# Mutations in a minibinder against a Serratia DUF1471 protein

The target is a DUF1471 domain-containing protein from Serratia.

Target sequence: MKATKYLLALLAFTSFSSLAAIEITREEAAKHTEIGPVTISQDGDDTVGIDHARLSKAVDEKGGKYYVIIGREGKTTFETINAIAYK

Starting binder sequence: LRRFLERLLEYNARIVDITERILRRIYREFRRYVERAAKRASEEERRRLEEALREFKRFIERIMSNMRRNLQIIVFLLDNA

This is the structural model for those sequences.
């Protein structure tokens, strides 16, 4: 009986936590608490645009829900994407 | 209204993620084709192939950027609901 309650709560918790972090504007970021910087590397020739999946993963690992991209630098084969994570 | 917007965000975010994966796969396959064709091409043909690849990449980037803009609008609505 008690073990069943905890299993159901765990399953419900996992379901609620499945949404990957989402890019927002700087204006919208002001409404959220800043967590800190996040950086990823990508191959600019092989990657179309920004590797948002990799960014979202890095933000999720810090416990964030949102991010703002602040910089894209480096050579085309080794681009560094800098972002700030938010809750 | 808030619950509706939260579900809308979740569904759209999943669709955007899947669509980006598909578009990137299509781009990489086209890039491989261009690279193979360029090895046997004249210098003029190679330049035209490389230009076509760059144009296709820009086209896909525009599509993906538009989809991501829609996500930002939903977050804005949630924060102001």
């Amino acid at each position: 009986m008690k073990a069943t309650k905890y299993l159901l709560a765990l399953l419900a918790f996992t379901s609620f936590s499945s949404l990957a972090a989402i890019e927002i504007t700087r204006e919208e970021a002001a409404k959220h608490t800043e967590i800190g910087p996040v950086t990823i590397s990508q191959d600019g020739d092989d990657t179309v645009g920004i590797d948002h999946a990799r960014l979202s993963k890095a933000v999720d690992e810090k416990g964030g829900k949102y991010y703002v991209i602040i910089g894209r630098e480096g050579k085309t084969t080794f681009e560094t994407i800098n972002a700030i994570a938010y809750k | 209204l808030r619950r509706f917007l939260e579900r809308l965000l979740e569904y759209n975010a999943r669709i955007v993620d899947i669509t980006e994966r598909i578009l990137r796969r299509i781009y990489r396959e086209f890039r491989r084709y261009v690279e193979r064709a360029a090895k046997r091409a004249s210098e003029e043909e190679r330049r035209r192939l490389e230009e076509a690849l760059r144009e296709f990449k820009r086209f896909i980037e525009r599509i993906m950027s538009n989809m991501r803009r829609n996500l930002q609008i939903i977050v804005f609505l949630l924060d102001n609901a």

Every structure and binding effect described here is a computed prediction, not a measurement.

1. R24N/Q72R is predicted to bind worse than the starting design, which remains the incumbent. On binder helix 1, N24 keeps arginine's hydrogen bond to the backbone of target V48 but loses the one to I50. On helix 2, R72 adds a salt bridge to target E23, and V75 gains contact with target I22. Neither mutation can be blamed separately.

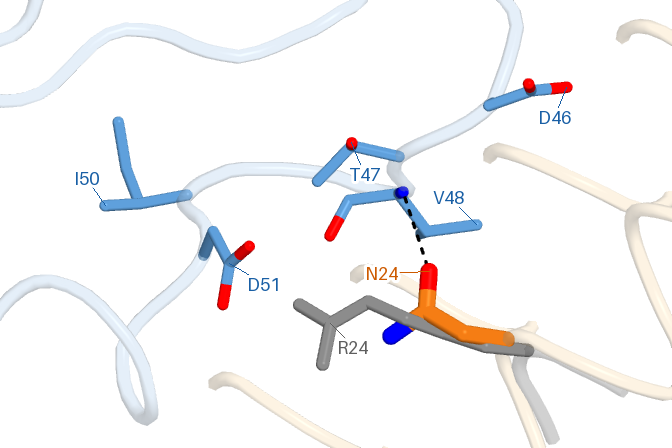
R24N beside target V48, I50 and D51, with the old side chain gray, the new one orange and target residues blue. Here and below, any dashes link polar atoms that lie close in one sampled model; the text counts only contacts that most of the models share.

2. E20R/Y27F/K57A is strongly disfavored by the calculation. Binder position 20 only grazes the target either way. Removing the Y27 hydroxyl and K57 amine costs hydrogen bonds to the target backbone at D45 and G44, and binder R24 loses its backbone bonds too. A looser hold on this target loop is the likely cause.

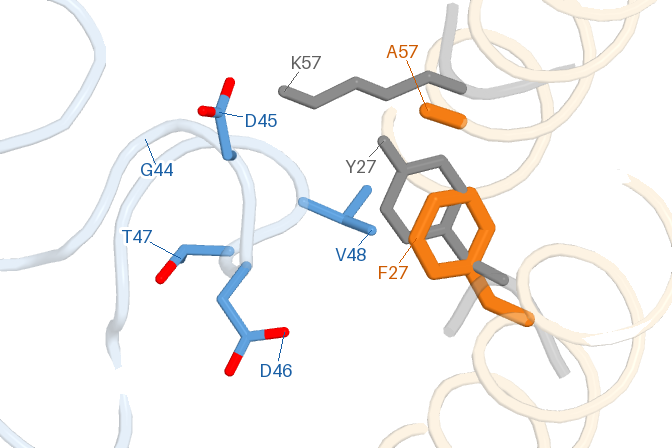
K57A and Y27F with target G44, D45 and V48.

3. E61Q/L71V is expected to hurt badly. Binder V71 sits more closely against target I22 than leucine does, but Q61 gives up glutamate's packing and backbone hydrogen bond at target G49. Binder R24 also loses its bonds to target V48 and I50, suggesting a wider disturbance along the loop.

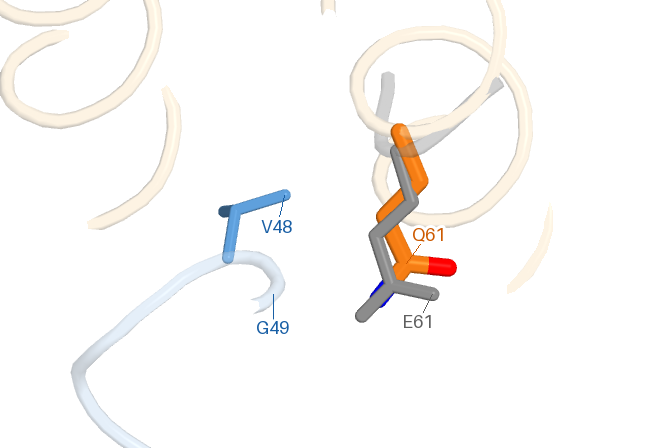
E61Q near target V48 and G49.

4. R24N/Q72R/A81Q is predicted to bind far worse. Binder positions 24 and 72 behave as in candidate 1, and the terminal position 81 makes no lasting contact. Elsewhere, binder Y27 loses its bond to target D45 and binder L9 leaves target L19, while packing on target I22 increases. The contacts do not explain why a terminal mutation would matter.

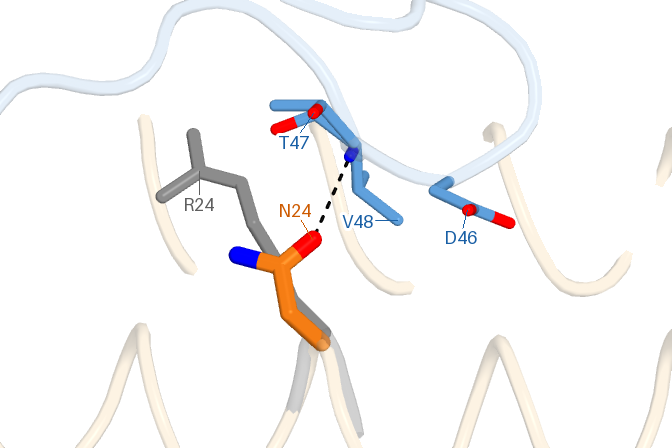
R24N near target D46, T47 and V48, with the old binder overlaid on the new pose.

5. The calculation disfavors E10D/E61S. Binder D10 gains packing against target L19, but the short S61 loses target G49 and only brushes V48, while binder R28 slips off target D46. Reduced loop contact may contribute, though the mutations are not tested apart.

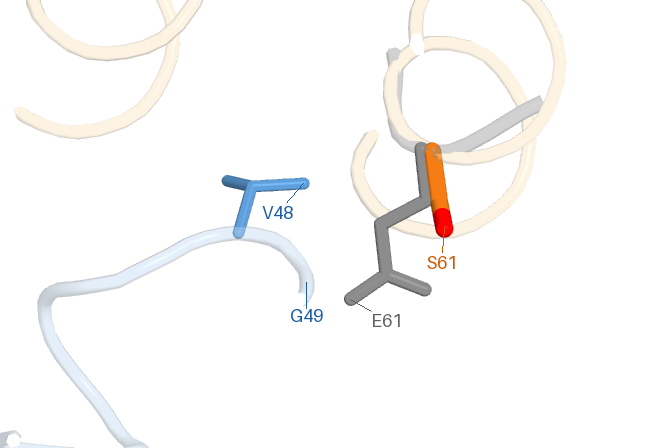
E61S beside target V48 and G49.

6. D79K is predicted to be very harmful. In the incumbent, binder D79 lies against target E28 and K31 and hydrogen-bonds to H32. Lysine might seem to relieve the repulsion from E28, yet this candidate cannot be placed reliably on the target. Plausibly, the H32 bond and a charge compatible with K31 matter more.

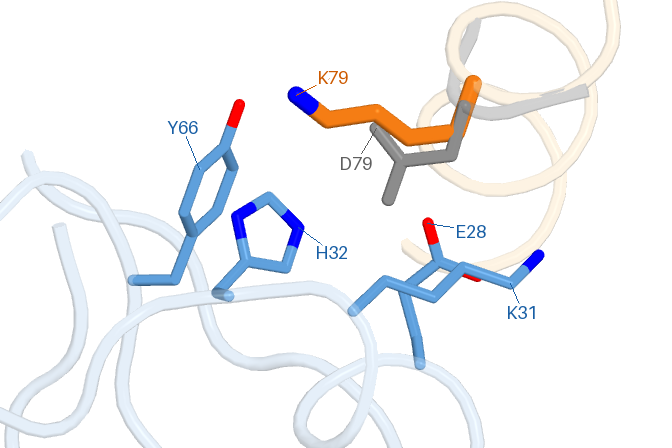
D79K among target E28, K31, H32 and Y66.

7. L9F/E61W/L71D is expected to hurt severely. It enlarges binder side chains that meet target L19, I22, V48 and G49, and puts a charge near the nonpolar I22. Crowding or charge burial could be responsible, but the modelled complex is too uncertain to tell.

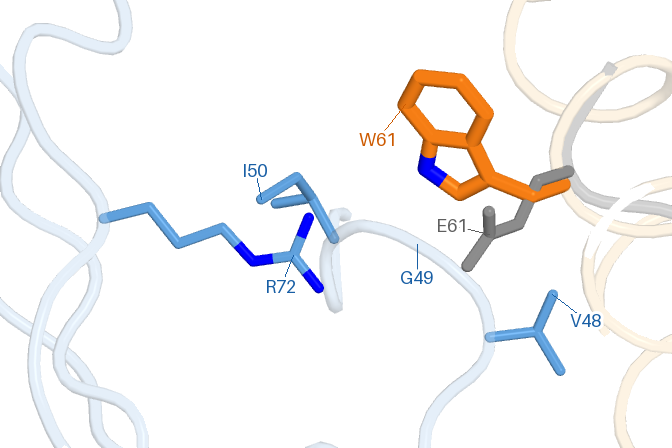
E61W overlaid on the earlier design's pose, near target V48, G49 and I50.

8. R24Q is predicted to bind better and becomes the incumbent. Binder Q24 keeps the packing and backbone hydrogen bond at target V48, so the lost bond to I50 appears dispensable. Binder Q72 gains a bond to the backbone of target E23, and binder V75 meets target I22. Glutamine may have a length that serves the loop while letting helix 2 settle.

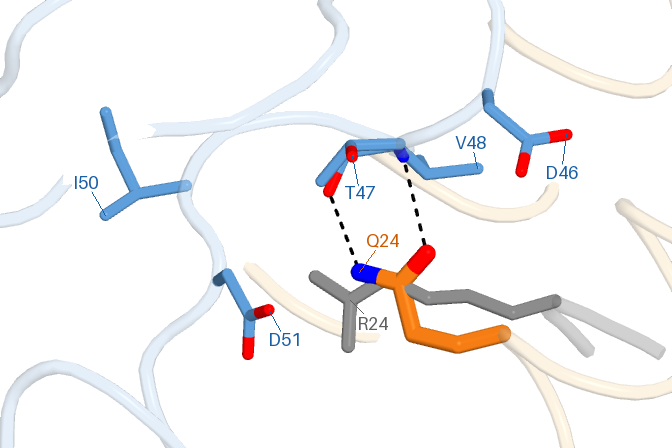
R24Q with target V48, I50 and D51.

9. Q24F/R31H is strongly disfavored. Binder F24 lies against target T47, V48 and D51 but cannot hydrogen-bond through its ring. H31 keeps the bond to target D45 while losing arginine's salt bridge to D46. Binder R28 also loses a salt bridge to D46, and Y27 its bond to D45. Extra packing seems a poor substitute for these polar contacts.

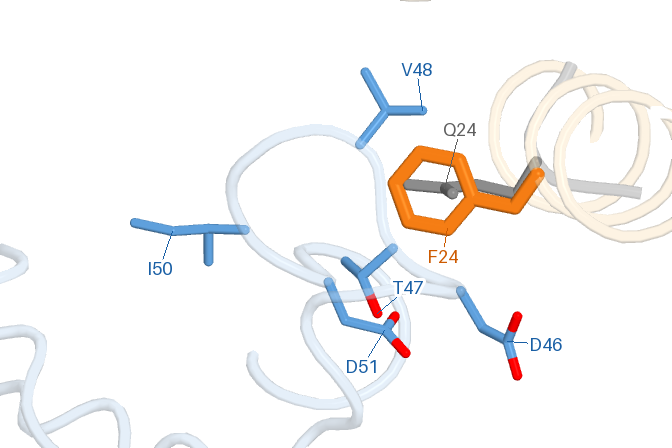
Q24F beside target T47, V48 and D51.

10. D17F/R68F is favored by the calculation, and both mutations are carried forward. Where binder D17 only grazes target A53, F17 covers A20, H52, A53 and S56. F68 takes over arginine's packing against H52, and binder E20 gains bonds to the backbone of H52 and A53. The broader nonpolar contact at position 17 is a plausible source of the gain, though it is not isolated.

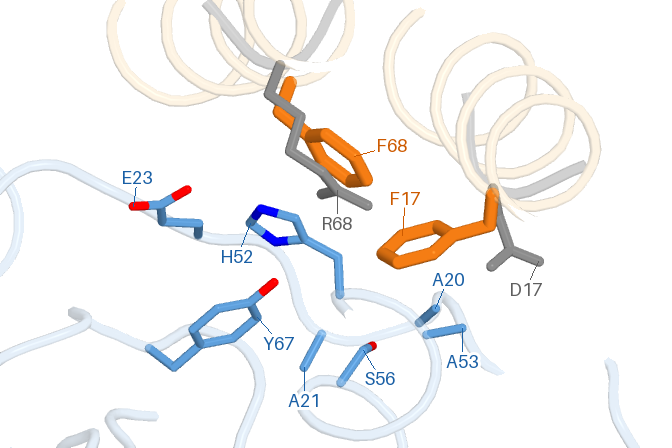
D17F and R68F around target A20, H52, A53 and S56.

11. E35K/M64L/Q72R is expected to help and gives the new incumbent. Binder position 35 has no stable target contact, and L64 rests on target V48 as methionine does. R72 replaces a hydrogen bond to target E23 with a salt bridge and still touches I24. That pairing may contribute, but Q72R also appears in the disfavored candidates 1 and 4, so it does not ensure a gain.

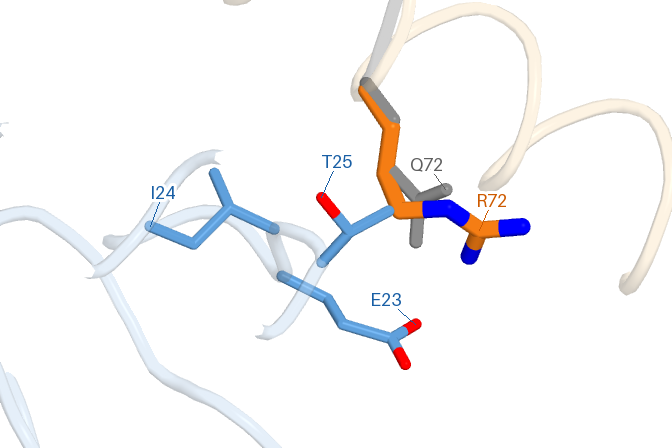
Q72R with target E23, I24 and T25.

12. R72V/N80Y is predicted to bind worse. Binder Y80 preserves the hydrogen bond to target K31, whereas the short, neutral V72 loses the salt bridge to target E23 and scarcely reaches I24. Position 72 is therefore the likelier cause.

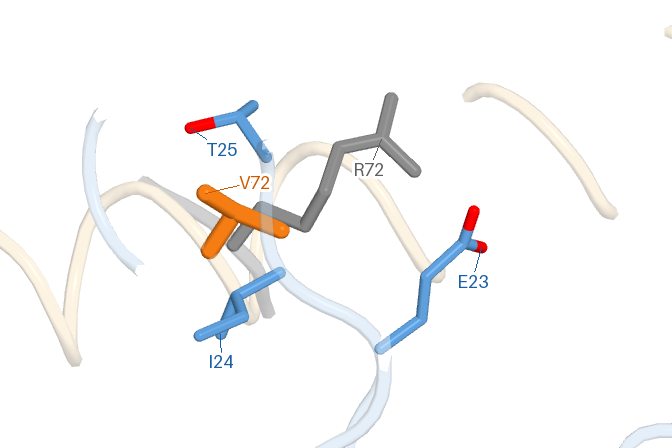
R72V with target E23, I24 and T25.

13. N12Q/F59M/E61A is predicted to be harmless but no improvement, so the incumbent stays. Binder positions 12 and 59 make no lasting target contact, and A61 gives up most of the packing on target V48 and G49. In this incumbent E61 already lacks its hydrogen bond to G49, which may explain why replacement is now tolerated.

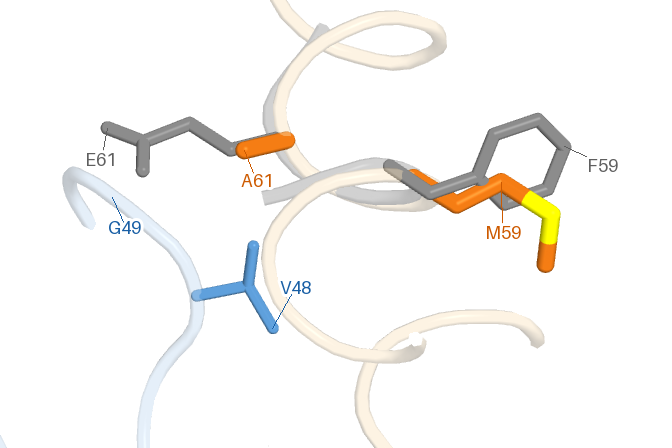
E61A and F59M, shown with target V48 and G49.

14. The calculation neither favors nor disfavors F59M/R62M, and it is not kept. Neither binder position engages the target steadily before or after, consistent with the lack of change.

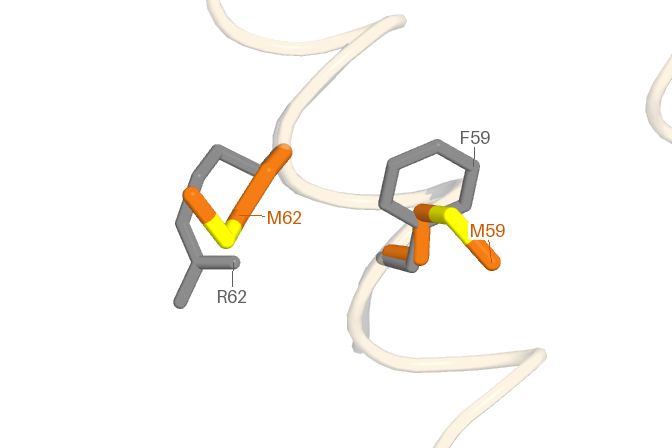
F59M and R62M, with no target residue near enough to draw.

15. R14Q/R28N/R31L is predicted to be very harmful. In the incumbent, binder R14 hydrogen-bonds to target S17, while R28 and R31 form salt bridges with target D46 and bond to the loop backbone. The candidate has no dependable bound arrangement. Stripping positive charge from beside the acidic loop is a reasonable explanation, although R14Q may share the blame.

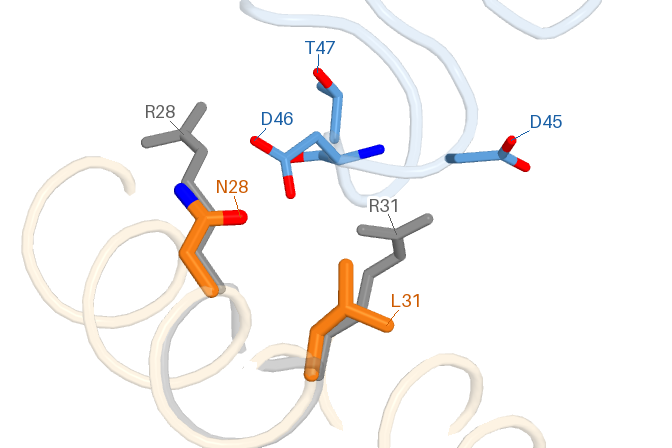
R31L and R28N overlaid on the earlier design's pose, near target D45, D46 and T47.

16. I18A is expected to make little difference, and the incumbent stands. Binder position 18 has no persistent target contact with either side chain, so shortening it appears to cost the interface nothing.

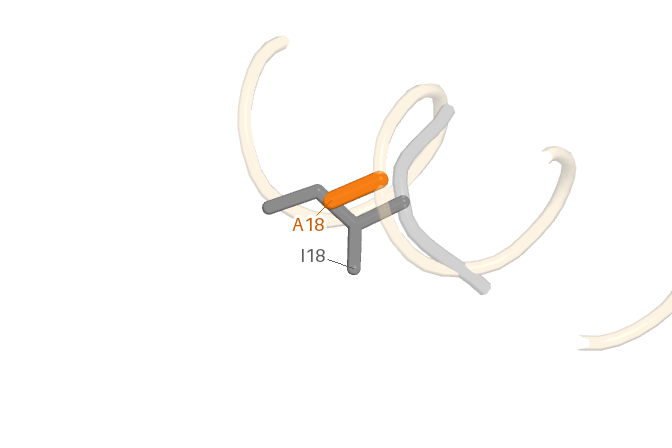
I18A, with no target residue close enough to show.

The best design is candidate 11, which carries D17F/R24Q/E35K/M64L/R68F/Q72R and is predicted to bind far better than the start, with a confidently modelled interface.

Final binder sequence: LRRFLERLLEYNARIVFITERILQRIYREFRRYVKRAAKRASEEERRRLEEALREFKRFIERILSNMFRNLRIIVFLLDNA

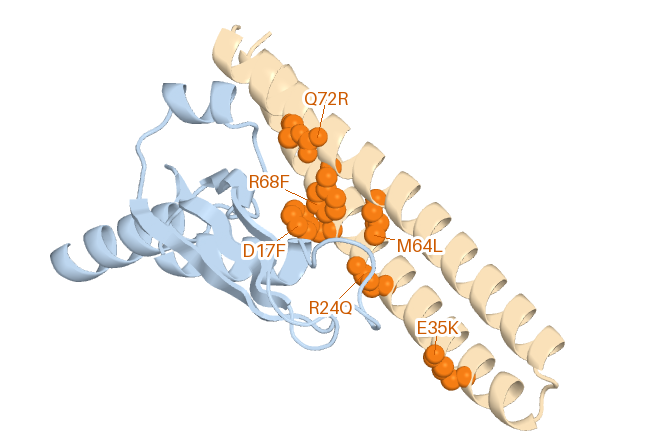
The final complex, with the target pale blue, the binder pale orange and side chains that differ from the start as orange spheres.

The predictions favor a binder that meets the target loop from G44 to V48 with hydrogen bonds and positive charge. Binder Q24, Y27 and K57 bond to its backbone, R28 and R31 pair with target D46, and the nonpolar I60 and L64 cover target V48. Of the retained mutations, only R24Q is shown to be favored on its own.

Beyond that loop, the favored design sets aromatic F17 and F68 against target H52, and aliphatic L9, L71 and V75 around target I22. Binder R72 offers a long, positive side chain to target E23, while binder D79 and N80 supply hydrogen bonds to target H32 and K31.

The calculation argues against lysine at binder position 79, despite the nearby target E28. On the less direct evidence of combined mutations, it also disfavors removing the loop-facing arginines or hydrogen-bond donors, placing asparagine or phenylalanine at 24, and putting valine at 72. Binder positions 12, 18, 59 and 62 tolerate the substitutions tried, whereas replacing E61 appears harmless only with alanine in the improved design.